# Designing an antibody Fv against a UPF0033 domain-containing protein

The target is a UPF0033 domain-containing protein: MSPIEISCIGETCITEHIVKFRNAYNKAKPGEIFILVGDNELGKKEILKAAEFMGIEIVEIKDSNNQWTIKFRKG

The starting Fv, with heavy (HC) and light (LC) chains each numbered sequentially: VH: EVQLQQSGAELVRAGSSVKMSCKASGYTFTDYEINWVKQRPGQGLEWIGYIDARNGAAKYNEKFKGKTTLTVDKSSSTAYMQLRSLTSEDSAVYFCARLEVYNFYLNFDYWGQGTTLTVSS VL: DIQMTQTTSSLSASLGDRVTISCRASQDIYEYVNWYQQKPDGTVSLLIYYSSRLYSGVPSRFSGSGSGTDYSLTISNLEQEDIATYFCQQQYQVLATFGGGTKLEIK

Here is the predicted structure of the unmutated complex.
């Protein structure tokens, strides 16, 4: 199955980034990869802070063409 | 300890404007947003909007667009709400509250004591 | 907007009783429900978040449950300090909405 991928592209509300991250995490099953994509640097920062607070594994971070992609694993 | 200290009660005439404050202490003000909530007598709680102290952006409940302006002063760790064109429908207690985002589930973990607004004709 | 409905506007109970306050959402909110207590002096405090998680420092006689559209707050072994109005609130969306409140009185 393809991993869950959620887009934050064009999203300016920082709290909406957290809501999207939260919802993607909850849809993923234990051990699954899920992915967020976005273009807001403060949104990226806040997602990463939330992941650290919750102990959610960050597998990979890529930045390209003013966009970021973060791959997470649900433990 | 986290505290949100709101400005004192206001008695104002219909048609005027009012600006109330919410001073934060005990945490890093620029890491959180401040939400505003209205409570009319005998009515429930109604979300007005928030201002994000991280980037200064505000978002409003559609019912309050045009009525309300939210601002922050980072140097004093204070959020402000201005209400304009006051009517008796604006008479209420107004709360500020901090949104906890880092516990992932989002909740209003600290509330100010409320500011009572009375609009007279 | 997601509407939150508390059909019971007031309750009267005795010290030591167990009461349950209900809250219904207009759509599935996936347990993103918070419960707040407002004391008679107007002070508002968080009790429960994410449907069933007890906020730090809240007595264990408070509990929350529910799923889908139906949620509840239960207070066991009522104490005098529990005289308050209780509000449910959804945070499934950034736009928060609250129930109308349930006033608890102790006879």
């Amino acid at each position: 199955m393809s991993p869950i991928e959620i887009s934050c592209i064009g999203e300016t509300c920082i709290t909406e980034h957290i809501v999207k991250f939260r919802n993607a995490y909850n849809k993923a099953k234990p051990g699954e990869i899920f992915i967020l994509v976005g273009d807001n640097e403060l949104g990226k920062k806040e997602i990463l802070k939330a992941a650290e607070f919750m102990g959610i594994e960050i597998v990979e971070i890529k930045d390209s063409n003013n966009q970021w992609t973060i791959k997470f694993r649900k433990g | 300890e986290v505290q949100l200290q709101q400005s004192g009660a206001e008695l104002v005439r219909a048609g005027s404007s009012v600006k109330m404050s919410c001073k934060a202490s005990g945490y890093t003000f620029t890491d959180y947003e401040i939400n505003w909530v209205k409570q009319r007598p005998g009515q429930g709680l109604e979300w007005i909007g928030y201002i994000d102290a991280r980037n200064g952006a505000a978002k409003y409940n559609e019912k309050f667009k045009g009525k309300t302006t939210l601002t922050v002063d980072k140097s004093s760790s204070t959020a402000y709400m201005q209400l304009r064109s006051l009517t008796s429908e604006d008479s209420a207690v107004y709360f500020c509250a901090r949104l906890e985002v880092y516990n992932f589930y989002l909740n209003f973990d600290y509330w100010g004591q409320g500011t009572t607004l009375t609009v007279s004709s | 907007d997601i509407q939150m409905t508390q059909t019971t506007s007031s309750l009267s109970a005795s010290l030591g009783d167990r009461v349950t306050i209900s809250c219904r959402a207009s759509q599935d909110i996936y347990e993103y429900v918070n419960w707040y207590q407002q004391k008679p002096d107007g002070t508002v405090s968080l009790l429960i978040y994410y449907s069933s998680r007890l906020y730090s420092g809240v007595p264990s006689r408070f509990s929350g449950s529910g799923s889908g559209t139906d949620y509840s707050l239960t207070i066991s072994n009522l104490e005098q300090e529990d005289i308050a109005t209780y509000f449910c609130q959804q945070q499934y969306q950034v736009l928060a909405t609250f129930g109308g409140g349930t006033k608890l009185e102790i006879k």

Every structure and outcome here is a computed view of the interface, not a laboratory measurement.

## The HC third loop and the LC first loop

Compared with the starting design, our first incumbent, the variant carrying HC Phe104→His and LC Tyr32→Gly shows a predicted loss of affinity. HC Phe104 lies against target Phe21, Arg22, Tyr25, Met54 and Ile56, whereas histidine reaches only Ala50 and Met54. Glycine gives up the tyrosine's hydrogen bonds to target Arg22 and Asn26. This variant alone cannot separate the two effects.

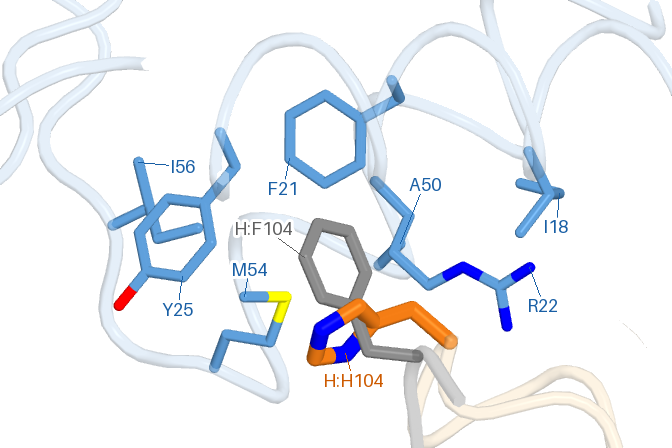
HC Phe104→His near target Phe21, Arg22, Ala50 and Met54, with the old side chain gray, the new one orange and target residues blue. Dashes in these pictures mark polar contacts in a single prediction; a bond that most other predictions lack is treated as absent in the text.

Modelling HC Tyr102→Lys with LC Tyr32→Glu suggests roughly unchanged binding, so the incumbent stays. Lysine loses the tyrosine's contacts with target Glu46, Lys49 and Phe53, and the salt bridge from HC Arg54 to target Glu46 also goes. Glutamate, however, pairs with the positive charge of target Arg22 and keeps a hydrogen bond to Asn26. Gains and losses may cancel.

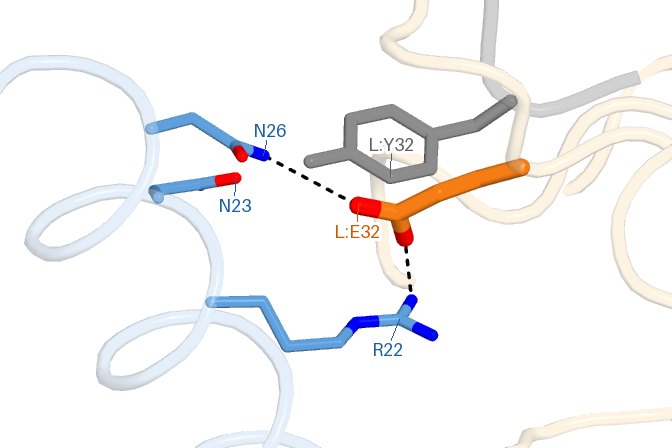
LC Tyr32→Glu beside target Arg22, Asn23 and Asn26.

## The HC second loop and its neighbours

With HC Asp31→Glu, HC Arg54→Pro, HC Phe104→Asp and LC Tyr92→Phe, the predicted association deteriorates sharply. Proline abandons target Ile14 and the Glu46 salt bridge. Aspartate puts a charge in place of a ring that occupied a largely hydrophobic patch, and it meets only target Ala50. LC Phe92 loses the backbone hydrogen bond to target Arg22. Any of these could contribute.

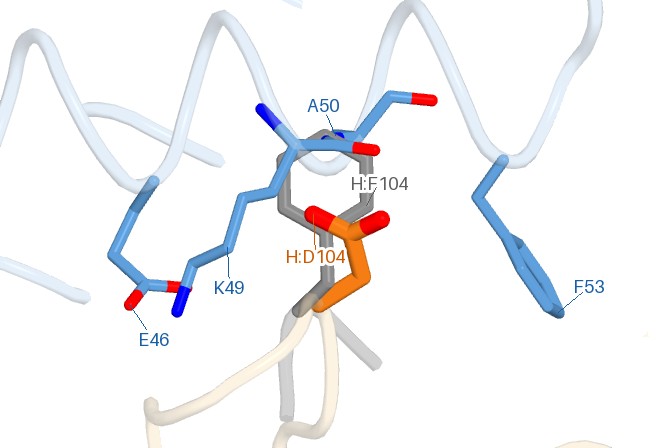
HC Phe104→Asp near target Glu46, Lys49, Ala50 and Phe53, with the old binder superimposed on the new pose.

Against the incumbent, the variant carrying HC Tyr50→Thr, HC Asp52→Trp, HC Asn55→Gln and HC Leu99→Tyr shows lower computed affinity. Tryptophan spreads over target Cys13, Ile14 and Leu42, glutamine keeps Leu42, and the new tyrosine meets Thr15. Meanwhile, threonine lets go of target Cys13, HC Arg54 loses its salt bridge, and HC Tyr102 leaves target Phe53. The added bulk apparently fails to repay these losses.

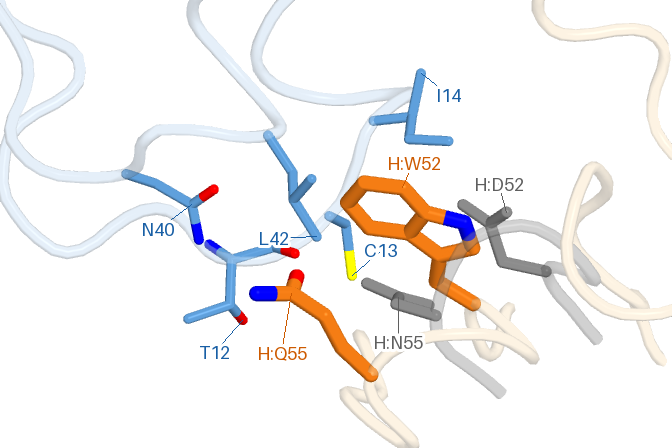
HC Asp52→Trp and HC Asn55→Gln near target Cys13, Ile14 and Leu42.

Modelling HC Tyr50→Phe, HC Asn55→Thr, HC Leu106→Tyr and LC Tyr92→Ile suggests much poorer binding. Threonine loses target Leu42, and HC Tyr102 again leaves target Phe53. Yet the other new side chains gain contacts: phenylalanine with target Thr15, tyrosine with Thr15, Ile18 and Val19, and isoleucine with Asn23. The contacts do not explain so large a drop.

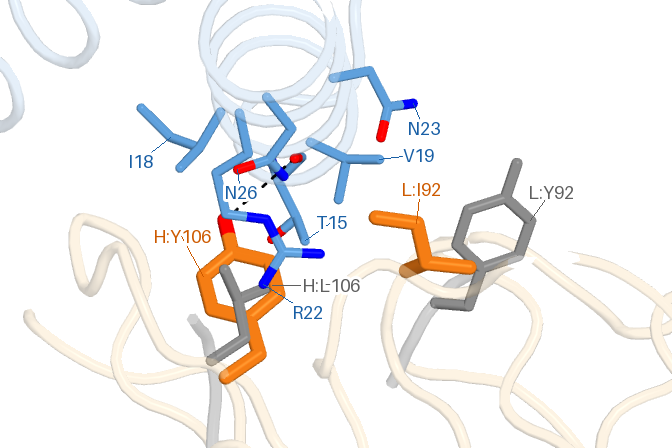
HC Leu106→Tyr and LC Tyr92→Ile along target Thr15, Ile18, Val19, Arg22 and Asn23.

With HC Arg54→Asn, HC Tyr102→Arg, HC Asn103→Ile and LC Val94→Ser, the modelled association weakens, leaving the starting design in place. The HC mutations surrender contacts with target Ile14, Glu46, Lys49 and Phe53. Serine trades valine's fit against target Cys13, Thr15 and Glu16 for a hydrogen bond to Glu16. New hydrogen bonds from HC Glu33 to the target backbone appear insufficient to compensate.

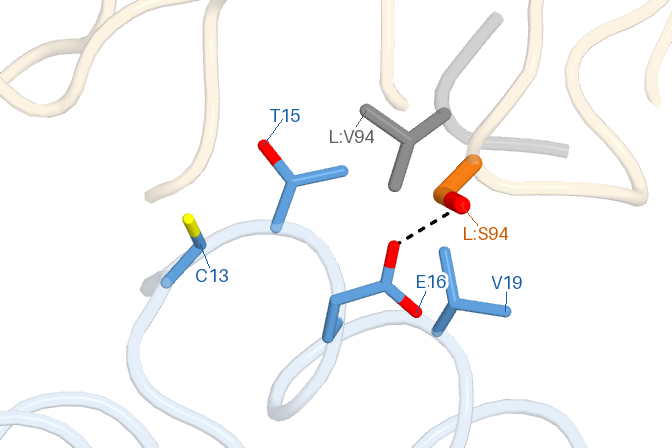
LC Val94→Ser beside target Cys13, Thr15, Glu16 and Val19.

## The loops facing the target helices

Compared with the incumbent, the variant carrying only HC Phe104→His shows a predicted gain in affinity and is carried forward. The smaller, more polar ring leaves the phenylalanine's patch for target Lys49 and Ala50. HC Tyr105 gains contact with target Phe53 and a backbone hydrogen bond to Arg22, while LC Tyr30 reaches target Asn26. This rearrangement seems to outweigh contacts lost by HC Tyr102 and LC Tyr92. It also points to LC Tyr32→Gly as the liability in the first variant.

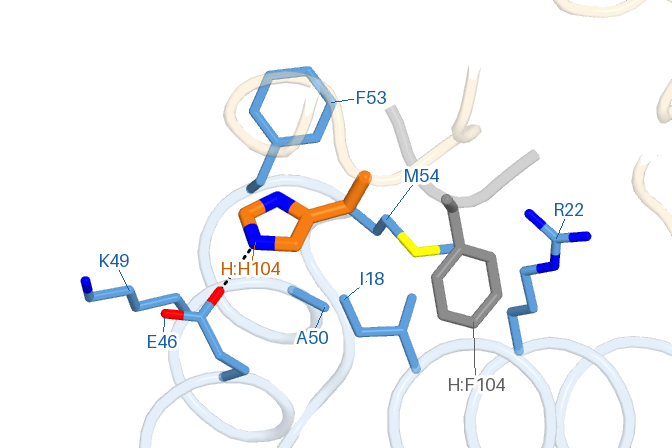
HC Phe104→His among target Arg22, Lys49, Ala50, Phe53 and Met54.

Modelling HC Tyr50→Ala with HC Val101→Leu suggests better binding, and both mutations join the incumbent. Alanine gives up target Cys13, while leucine just reaches Thr15 and Ile18, where valine had no stable contact. These contacts explain little. Removing the ring may relieve crowding, or the longer aliphatic chain may suit target Ile18.

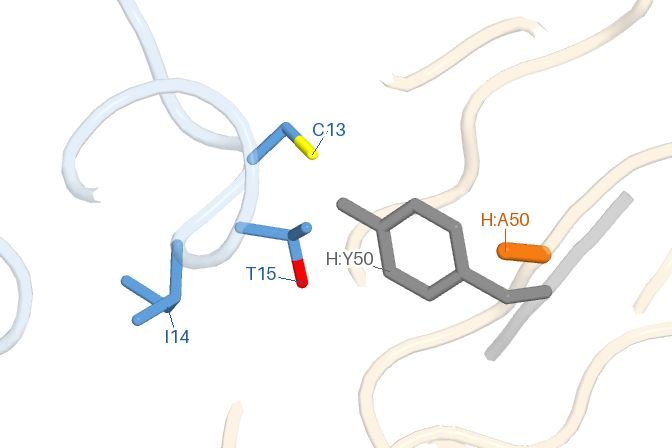
HC Tyr50→Ala near target Cys13, Ile14 and Thr15.

With LC Gln93→Asp, the predicted association holds about level, and the incumbent stays. Glutamine only grazes target Val19, so there is little to lose. Aspartate sits near the similarly charged target Glu16, apparently at little net cost.

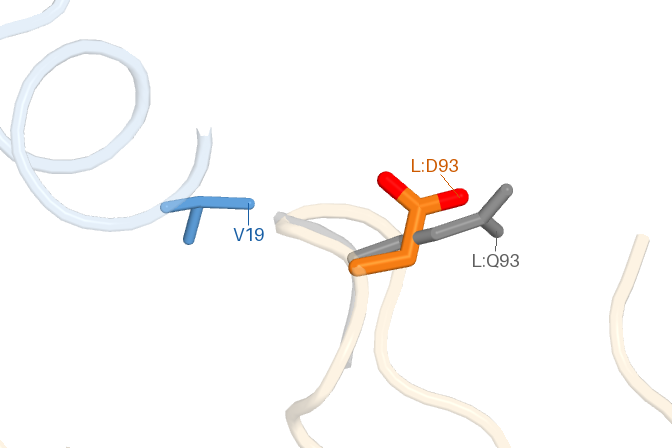
LC Gln93→Asp beside target Val19.

Against the incumbent, the variant carrying HC Tyr102→Asp, HC Asn103→Gly, LC Glu31→Asn and LC Gln93→Asp shows higher computed affinity, and all four mutations are kept. By now HC Tyr102 has no stable target contact, and LC position 31 has none before or after. Glycine itself only brushes the target.

The new contacts arise nearby: HC Leu101 settles against target Ile18, and HC His104 exchanges target Ala50 for Arg22 and Met54, although HC Tyr105 loses its backbone hydrogen bond. Glycine's flexibility may let the loop reseat, but no mutation can take sole credit.

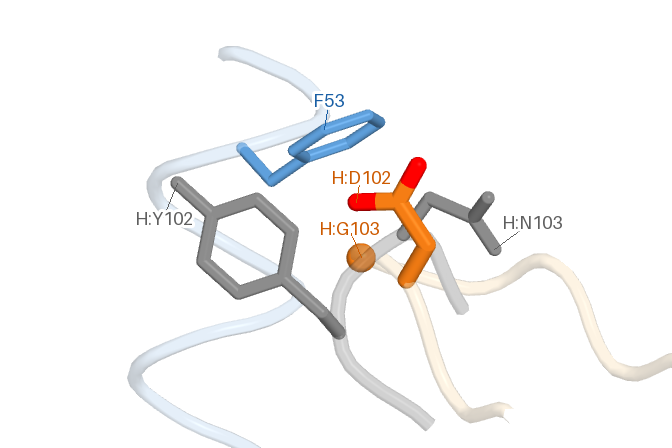
HC Asn103→Gly and HC Tyr102→Asp near target Phe53.

## The target's Thr12 loop and Arg22 helix

Modelling HC Asp52→Ser with HC Ala57→Gly suggests poorer binding. Serine, like the aspartate before it, makes only glancing contact. Alanine rests against target Thr12, which glycine merely skims. HC Arg54 also loses target Ile14, HC Leu106 loses target Thr15, and LC Tyr92 loses its restored backbone hydrogen bond to target Arg22. Trimming this loop may shift the wider interface.

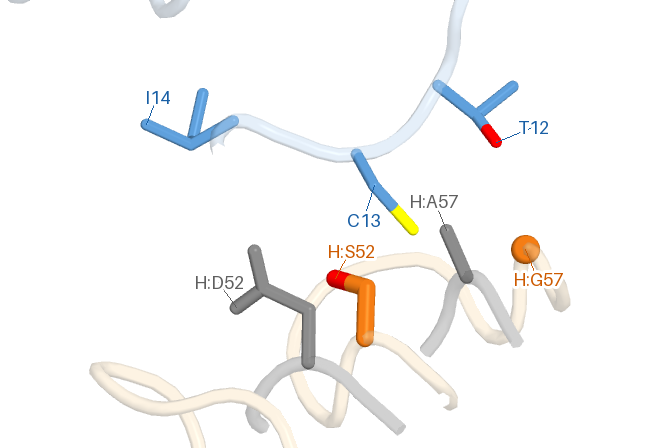
HC Ala57→Gly and HC Asp52→Ser beside target Thr12, Cys13 and Ile14.

With HC Tyr105→Arg, LC Tyr30→Gln, LC Tyr32→Arg and LC Tyr92→Ile, the predicted association deteriorates greatly. HC Arg105 loses target Phe53, and isoleucine loses target Asn23. Glutamine forms a hydrogen bond to target Asn26, but LC Arg32 forfeits one and brings positive charge beside target Arg22. Repulsion and lost aromatic surface are both plausible causes.

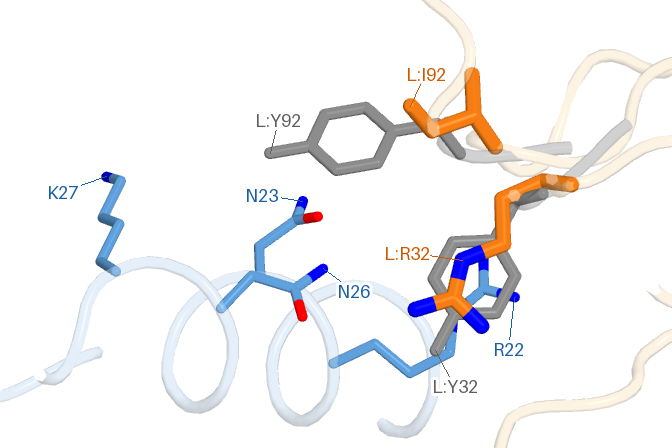
LC Tyr92→Ile and LC Tyr32→Arg facing target Arg22, Asn23, Asn26 and Lys27.

Compared with the incumbent, the variant carrying HC Asn55→Ser and LC Val94→Leu shows a predicted loss of affinity. The asparagine now hydrogen-bonds to the backbone of target Thr12, and the shorter serine does not. HC Arg54 and HC Ala57 also lose target Ile14 and Thr12, respectively. Leucine keeps valine's partners, target Thr15, Glu16 and Val19, so the contacts cast more suspicion on serine.

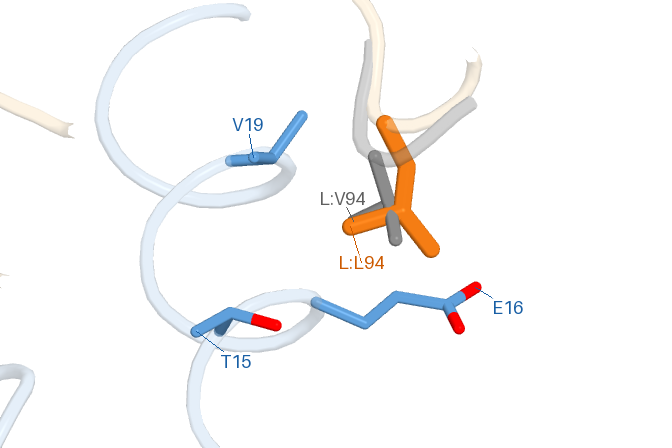
LC Val94→Leu against target Thr15, Glu16 and Val19.

Modelling HC Asn55→Ser and LC Val94→Leu together with HC His104→Tyr and LC Tyr92→Asn suggests far poorer binding than the incumbent's. The two added mutations presumably deepen the previous loss. HC Tyr104 gives up target Met54 but reaches Ile18, Lys49 and Ala50 and hydrogen-bonds to Glu46. LC Asn92 loses the backbone hydrogen bonds to target Arg22 and Asn23, which suggests that a side chain can matter by positioning the backbone.

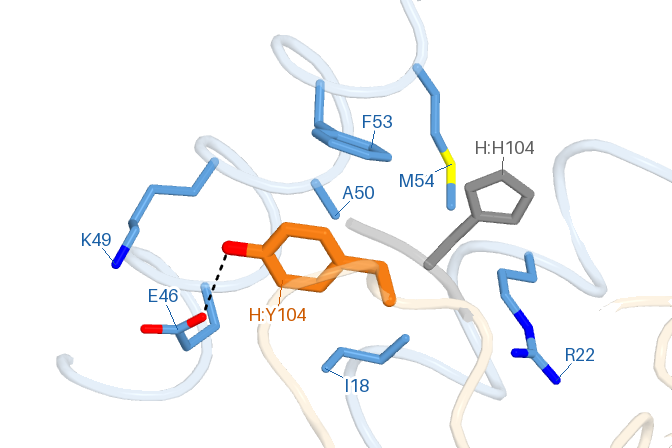
HC His104→Tyr among target Ile18, Arg22, Glu46, Phe53 and Met54.

With HC Lys59→Arg, HC Tyr105→Asn, LC Tyr32→Asp and LC Tyr92→Asn, the modelled association weakens sharply. Arginine keeps target Cys13 and adds Thr15, while aspartate forms a salt bridge with target Arg22 but loses Asn26. HC Asn105 leaves target Phe53, and LC Asn92 again lacks the backbone hydrogen bonds. A favorable charge pair apparently cannot make up for the missing tyrosines.

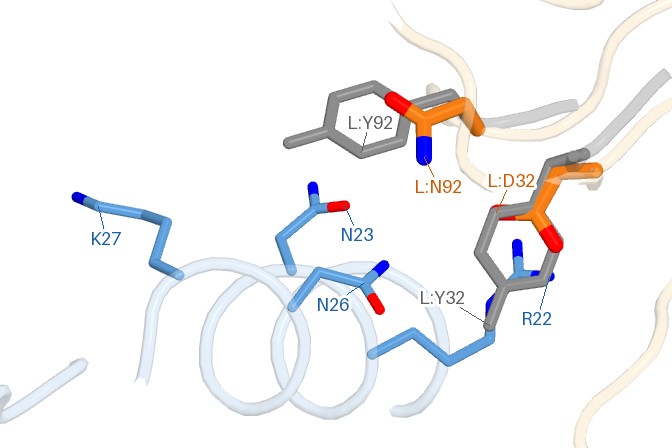
LC Tyr92→Asn and LC Tyr32→Asp facing target Arg22, Asn23, Asn26 and Lys27.

## The whole interface

The best design carries HC Tyr50→Ala, Val101→Leu, Tyr102→Asp, Asn103→Gly and Phe104→His, plus LC Glu31→Asn and Gln93→Asp. It is predicted to bind far better than the starting design, and its interface is modelled with confidence.

Its sequence is: VH: EVQLQQSGAELVRAGSSVKMSCKASGYTFTDYEINWVKQRPGQGLEWIGAIDARNGAAKYNEKFKGKTTLTVDKSSSTAYMQLRSLTSEDSAVYFCARLELDGHYLNFDYWGQGTTLTVSS VL: DIQMTQTTSSLSASLGDRVTISCRASQDIYNYVNWYQQKPDGTVSLLIYYSSRLYSGVPSRFSGSGSGTDYSLTISNLEQEDIATYFCQQQYDVLATFGGGTKLEIK

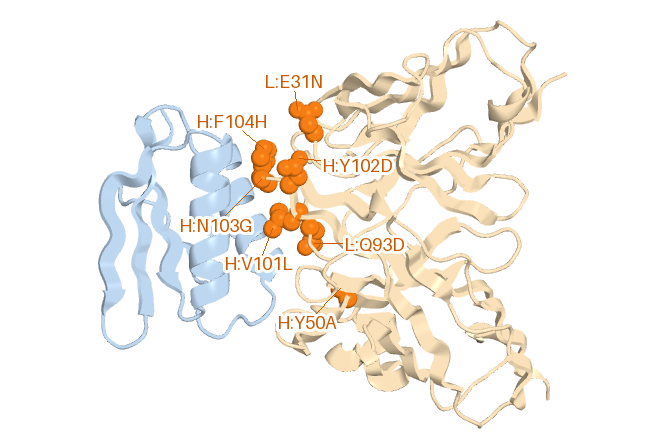
The final complex, with the target pale blue, the binder pale orange and side chains that differ from the start as orange spheres.

Along the target helices, the predictions favor aliphatic side chains at HC 99, 101 and 106 against target Thr15 and Ile18. They favor histidine at HC 104 against target Arg22, Phe53 and Met54, the only improvement isolated by a single mutation. Tyrosine at HC 105 also covers target Phe53, while HC 50, 102 and 103 can be small.

Around target Arg22, Asn23 and Asn26, they favor tyrosines at LC 30, 32 and 92, with backbone hydrogen bonds from LC 91 and 92. Every large predicted loss includes replacement of LC Tyr92, although it is never mutated alone. Glutamate appears tolerable at LC 32, and LC Val94 supplies a compact hydrophobic contact with target Thr15, Glu16 and Val19.

Near target Thr12 and Ile14, the predictions favor keeping the long side chain of HC Arg54, the amide of HC Asn55 and the methyl group of HC Ala57. On the evidence of combined mutations, they disfavor trimming these residues, placing glycine or arginine at LC 32, placing aspartate at HC 104, and adding bulk merely to gain contacts.